Our target is an HTH arsR-type domain-containing protein from the Terrabacteria group.

Target sequence: MAAIFKVLGEPARLQVLSLIAAQPAKEACVCQLTEPLGLSQPTVSHHLKVLYEAGLLQKERRGTWIFYRLVPERIEALRNALALPTQTH

Starting minibinder: SLKNVYLNFVEKIRAAAIAFQDKELERRANETLEKIRNSDSELVQRRLYARVFDAFLGVGKKVKARKKARQ

This is the structural model for those sequences.
Amino acid sequence: MAAIFKVLGEPARLQVLSLIAAQPAKEACVCQLTEPLGLSQPTVSHHLKVLYEAGLLQKERRGTWIFYRLVPERIEALRNALALPTQTH
Amino acid sequence: SLKNVYLNFVEKIRAAAIAFQDKELERRANETLEKIRNSDSELVQRRLYARVFDAFLGVGKKVKARKKARQ
Repeated sequence: MAAIFKVLGEPARLQVLSLIAAQPAKEACVCQLTEPLGLSQPTVSHHLKVLYEAGLLQKERRGTWIFYRLVPERIEALRNALALPTQTH
Repeated sequence: SLKNVYLNFVEKIRAAAIAFQDKELERRANETLEKIRNSDSELVQRRLYARVFDAFLGVGKKVKARKKARQ
């Protein structure tokens, strides 16, 4: 619950979701997002962390790189304005 | 109660459209806000929100395509 409302509190986090959704594999690293958004790397990293904590992204290590990927089921819940499963705690 | 949730979500989408400089999505979001405010049907409100949410997810494709179109 609280994590999903954090997503709503900052428009740039929605922009991050849209850019990742536009990727062929629906995944991106921080460096791929800074230029299109016009935001600093620390700012983009913060938004990715918030989205990850909300369950909207998952992390995947590929060697020394971390890629963030959309979690389709959680994006659909956001699309329906549904409460996420963790609101009881 | 859900009407206010949908309004809040669409307002955040409008702010993101402004940040992306997507005037078409911004206009769409403004129209959607008005339609939701004037509707007593939660089904209509949900459909209006979902349509603008889907349009918003497509904005990133525009930004990415512009970057790649130079190739």

Every structure here was generated by a model, and every effect on binding was predicted from those structures rather than measured.

## Design 1: L57Y

Following L57Y, the binder was predicted to hold the target less tightly than our first baseline, the starting sequence. In the binder's third helix, L57 had hydrogen-bonded through its backbone to target S18. The tyrosine variant could not be placed reliably, so I can only suspect that the ring fitted poorly. Leucine stayed.

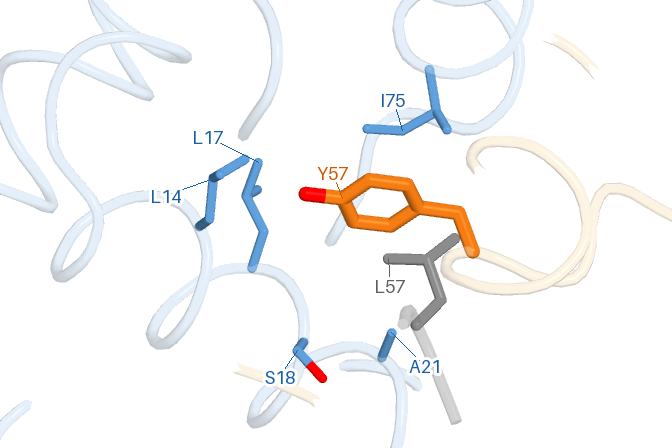
L57Y, with the old side chain in gray, the new one in orange, and target residues including L17, S18 and I75 in blue. Throughout, dashed lines are the polar contacts of just the one model drawn; the text follows the consensus of the predictions, so the two can differ.

## Design 2: K64L

The way I read the prediction, K64L was a large gain for binding. The lysine, further along helix 3, had only grazed target Q23. Leucine settled against target L19 and P36, and binder A19 picked up target Q15. The likely benefit was covering a nonpolar patch that lysine had left unused. This became the baseline.

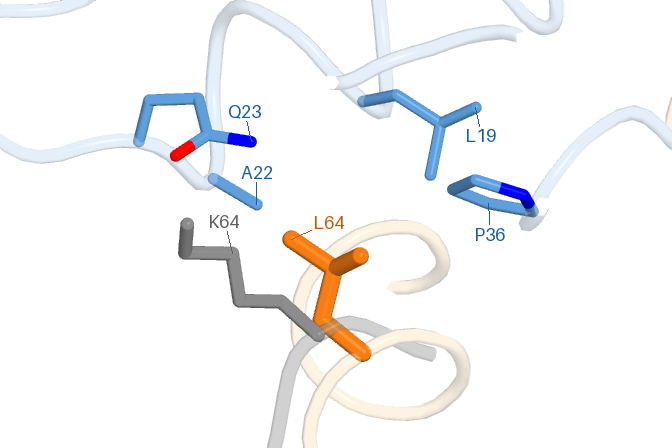
K64L beside target L19, A22, Q23 and P36.

## Design 3: V5E

Under V5E, the modelled interface became weaker. This valine in helix 1 had rested on target F5 and L84. Glutamate still touched F5 but exchanged L84 for a hydrogen bond to target Q87, while binder N8 lost target F5. That bond probably did not repay putting a charge beside hydrophobic residues, and valine was retained.

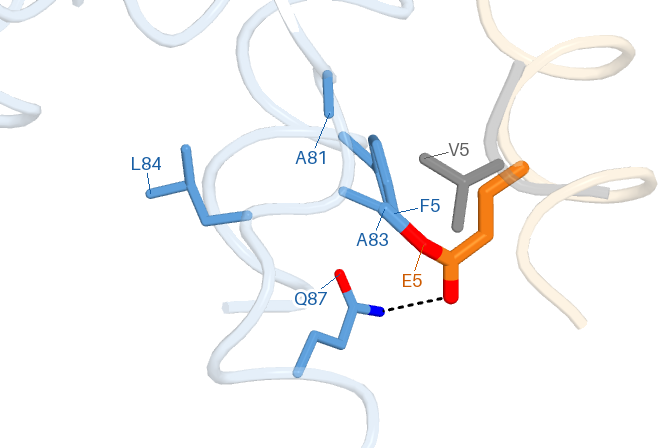
V5E with target F5, L84 and Q87.

## Design 4: D54I and G60Q

Due to D54I and G60Q together, the predicted interaction was severely undermined. In helix 3, D54 had formed a salt bridge with target R79, and the backbone of G60 had hydrogen-bonded to target S18. No dependable arrangement of the new complex emerged, and this design alone could not divide the blame. Neither mutation was kept.

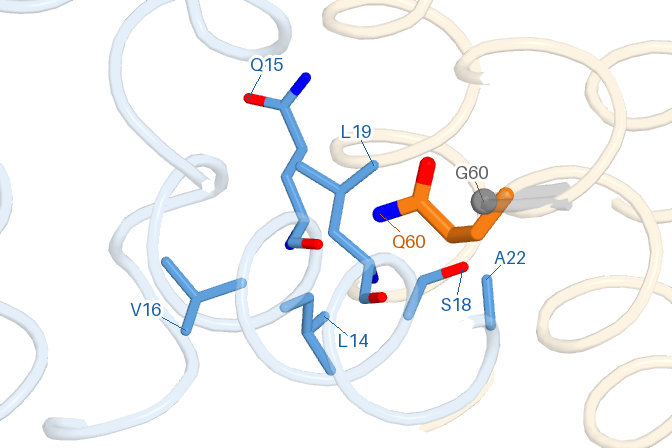
G60Q laid onto the baseline's pose, near target Q15, S18 and L19.

## Design 5: L2Y

With L2Y swapped in, the binder was expected to bind much like the baseline. Neither residue at this early position in helix 1 made lasting contact with the target, so the ring apparently had little to offer. The baseline stood.

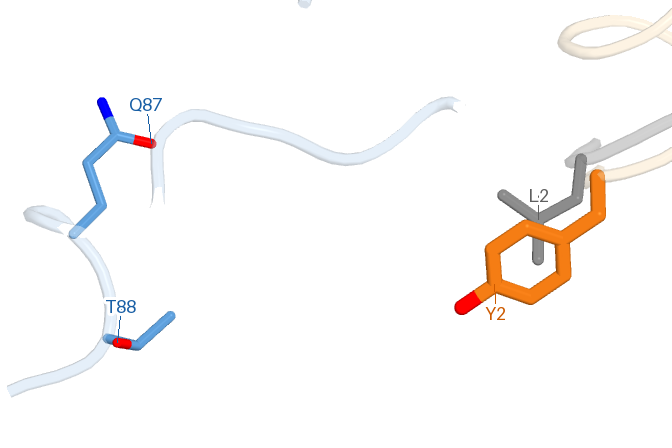
L2Y with target Q87 and T88.

## Design 6: F56Q

Following F56Q, predicted binding was about as tight as before. The ring in helix 3 had lain against target L14 and S18, with a backbone hydrogen bond to S18. Glutamine lost S18 but still touched L14 and hydrogen-bonded to its backbone, while binder Y6 and F9 shifted partners. The new contacts may have offset the lost ones. Phenylalanine remained.

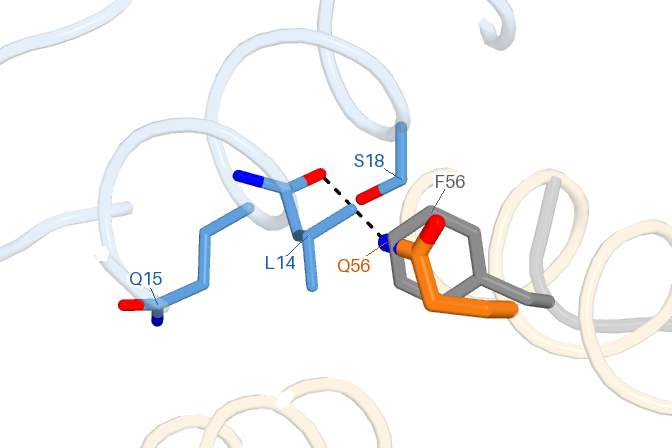
F56Q beside target L14, Q15 and S18.

## Design 7: L2F

As I read the model, L2F was a non-event for binding. Like leucine, phenylalanine found no consistent partner on the target. Binder Y49 gained contact with target A81 to no evident benefit, and the mutation was set aside.

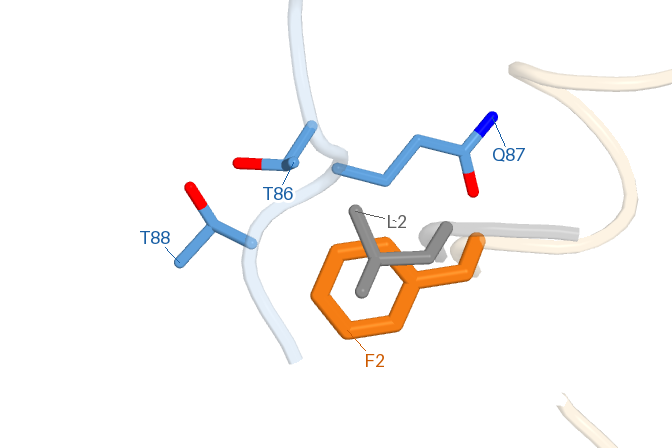
L2F with target T86, Q87 and T88.

## Design 8: Y49F

Under Y49F, the computed interface became much weaker. This helix 3 tyrosine had hydrogen-bonded to the backbone of target L78 and leaned on target R79. Phenylalanine merely brushed both, while binder N8 and F53 lost target F5 and I75, respectively. It is tempting to blame the missing hydroxyl, but packing loosened too, so this did not establish that the bond was essential. Tyrosine stayed.

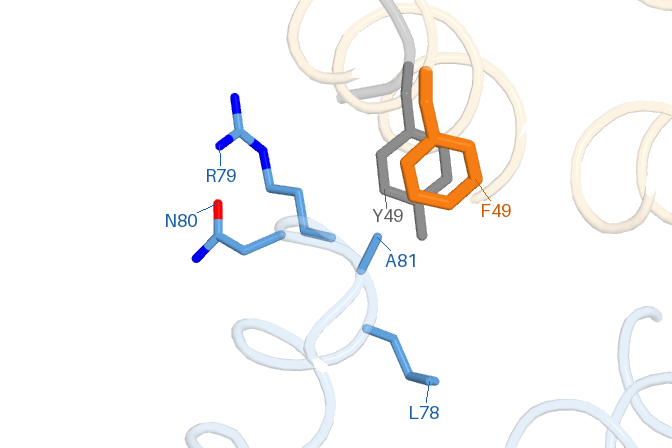
Y49F near target L78, R79 and A81.

## Design 9: A15M

With A15M, the predicted interaction was essentially undisturbed. Alanine in helix 1 had sat against target P11, which the longer methionine only skimmed, and binder Y49 gained target A81. Extra length seemed to buy nothing, so the baseline held.

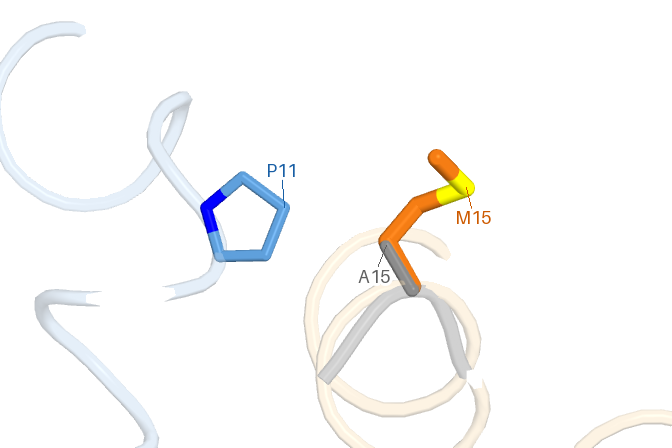
A15M beside target P11.

## Design 10: D54N

Swapping in D54N left predicted affinity about level with the baseline. Asparagine still lay against target R79 but lost the salt bridge, and several helix 1 contacts rearranged. I infer that the charge pair was dispensable, at least with a similarly shaped polar replacement. The mutation was not carried forward.

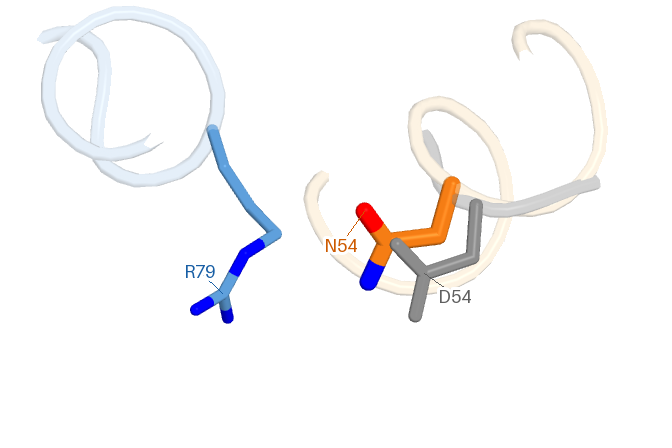
D54N beside target R79.

## Design 11: F9Y

Following F9Y, the binder was expected to hold on about as tightly as the baseline. This helix 1 ring had touched target F5, L78 and L84; as tyrosine, it met target F5, L8 and A81. Other contacts came and went, and either ring seemed to suit this hydrophobic surface. Phenylalanine was retained.

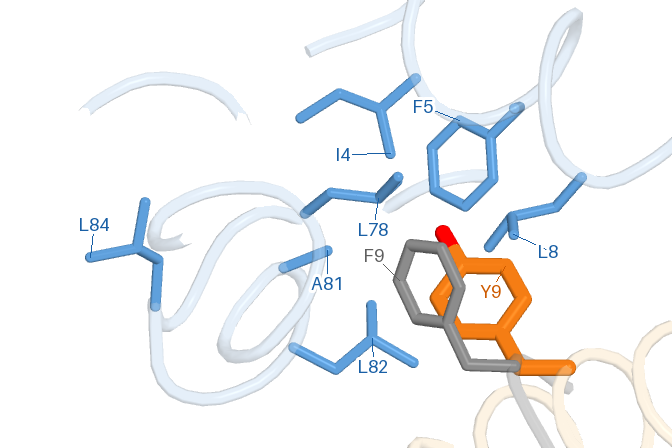
F9Y among target F5, L8, L78, A81 and L84.

## Design 12: G60Y

To my eye, G60Y was a large predicted loss for binding. Glycine had brought the binder's backbone close enough to hydrogen-bond with target S18, whereas the variant had no trustworthy bound position. There was probably no room for a bulky side chain, which would also fit the earlier design containing G60Q. Glycine stayed.

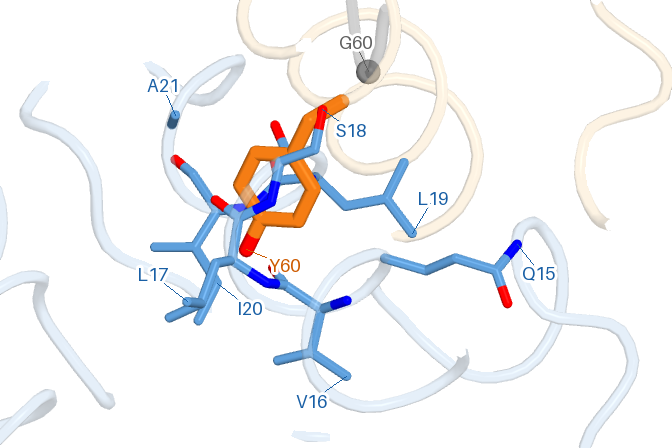
G60Y laid onto the baseline's pose, near target Q15, S18 and L19.

## Design 13: K67L

Under K67L, the modelled interface became stronger. Near the end of helix 3, lysine had formed a salt bridge with target E35. Leucine gave that up but still touched E35 and also reached target P36, amid contact shifts elsewhere. Extending the nonpolar cover beside binder L64 plausibly outweighed the charge pair. The new baseline carried K64L and K67L.

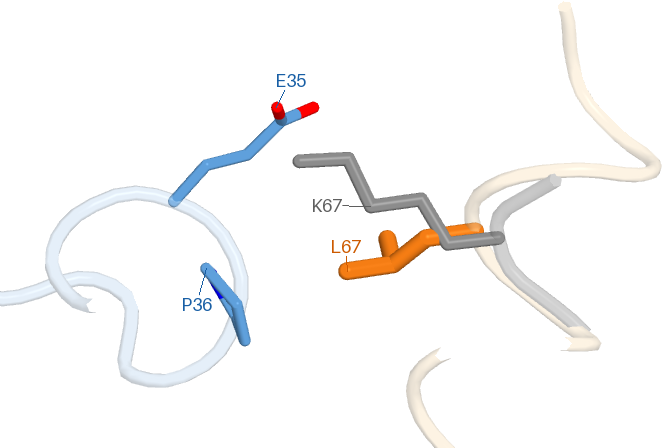
K67L beside target E35 and P36.

## Design 14: L2S

After L2S, the computed interaction was largely undisturbed. Small, polar serine engaged the target no more steadily than leucine or the aromatic residues had, suggesting that this position mattered little. Leucine remained.

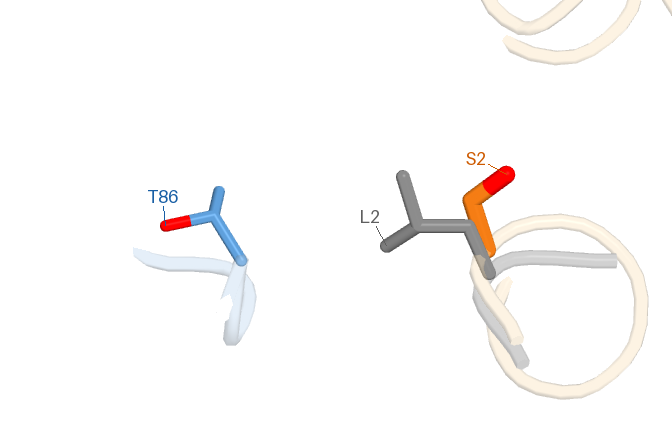
L2S with target T86.

## Design 15: Y49L

With Y49L swapped in, the binder ended up close to the baseline in predicted affinity. Leucine gave up target R79 and the hydrogen bond to target L78, and met target F5 instead. Binder E42 and R46 gained hydrogen bonds to target T86 and A81, respectively, perhaps compensating for this and for packing lost elsewhere. So the hydroxyl appeared dispensable on this baseline, and the contacts did not fully explain why phenylalanine had fared so badly. Tyrosine was kept.

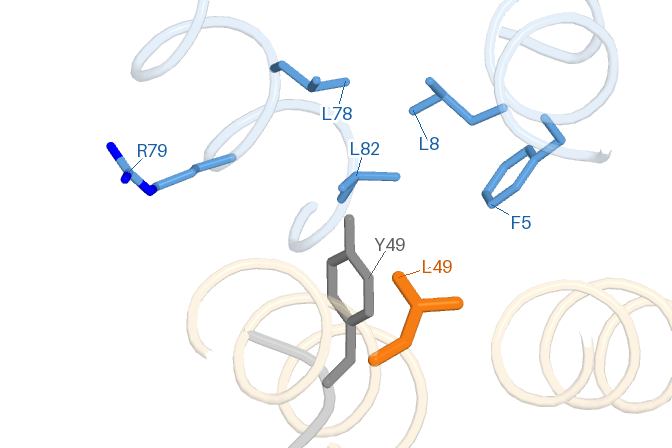
Y49L among target F5, L78, R79 and L82.

## Design 16: L2H and F56V

Following L2H and F56V, modelled binding was about as tight as the baseline's. Histidine reached target L84 from a previously idle position. Valine kept the backbone hydrogen bond to target S18 but lost the ring's packing against target L14, Q15 and S18. Binder A19 and F20 took up the latter two, possibly filling in. The mutations' effects could not be separated, and neither was adopted.

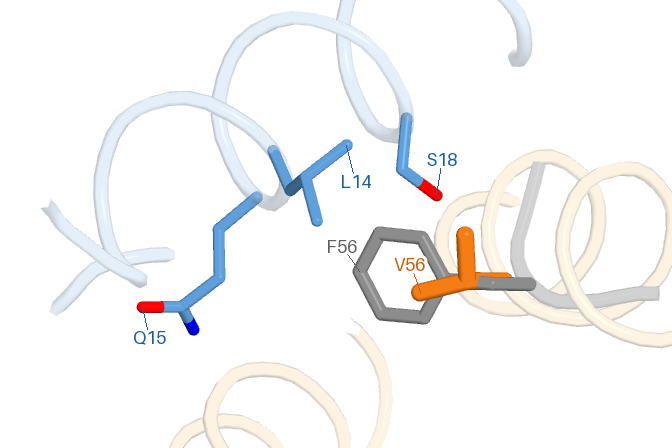
F56V beside target L14, Q15 and S18.

## Design 17: F56I

The way I see it, F56I was a non-event for predicted binding. Isoleucine likewise shed the ring's contacts and preserved the backbone bond to target S18, which binder F20 again touched. With no second mutation involved, this was cleaner evidence that the ring was optional. The baseline stood.

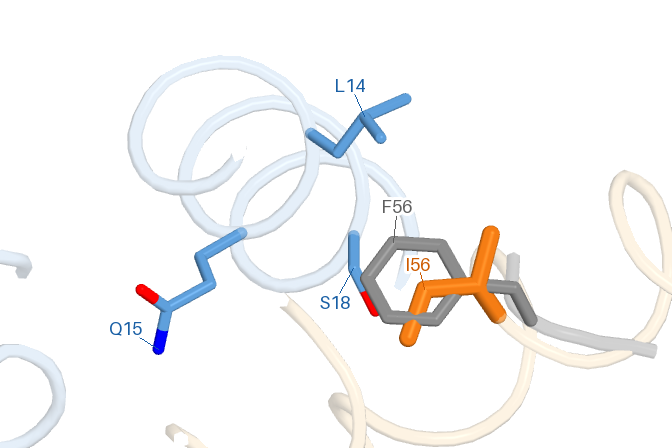
F56I beside target L14, Q15 and S18.

## Design 18: Y6F and L25M

Under Y6F and L25M, the predicted interface became stronger. In helix 1, Y6 had touched target L82 and hydrogen-bonded to its backbone; phenylalanine lost that bond but nestled against both target F5 and L82. Position 25, in helix 2, made no lasting target contact before or after.

Meanwhile, binder E42 and R46 gained hydrogen bonds to target T86 and A81, respectively, and binder Y49 let go of target L78 and R79. Better hydrophobic packing or a shift within the binder may have helped, but neither mutation was tested alone. Both were kept.

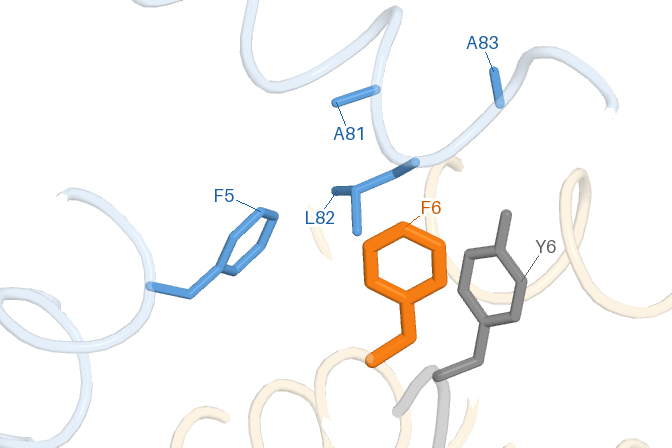
Y6F among target F5, A81, L82 and A83.

## What the predictions favor

The best design combined Y6F, L25M, K64L and K67L, and was predicted to bind far better than the start, with a confidently modelled interface.

Final sequence: SLKNVFLNFVEKIRAAAIAFQDKEMERRANETLEKIRNSDSELVQRRLYARVFDAFLGVGKKVLARLKARQ

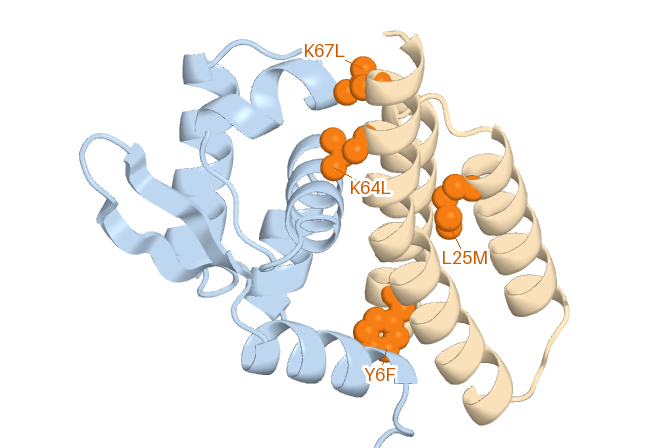
The final complex, with the target in pale blue, the binder in pale orange, and side chains changed from the start as orange spheres.

So what does this target want? Most clearly, the predictions favored leucine over lysine at binder positions 64 and 67, covering the patch around target L19 and P36. They also favored a hydrophobic face on helix 1, with valine at 5 and aromatic rings at 6 and 9 gathered around target F5.

In the final model, binder F20 met target Q15 and L19, binder F53 met target I75, L78 and L82, and binder E42 and R46 hydrogen-bonded to the stretch around target T86, though none of these four was varied. Binder positions 56, 57 and 60 held target S18 through their backbones, with leucine preferred at 57 and glycine at 60.

The predictions argued against bulk at binder position 60, tyrosine at 57, glutamate at 5, and phenylalanine at 49, where tyrosine or leucine served. They left latitude at 2 and 56, and tolerated methionine at 15 and asparagine at 54. Overall, they favored covering the target's nonpolar patches while leaving the close approach to its S18 uncrowded.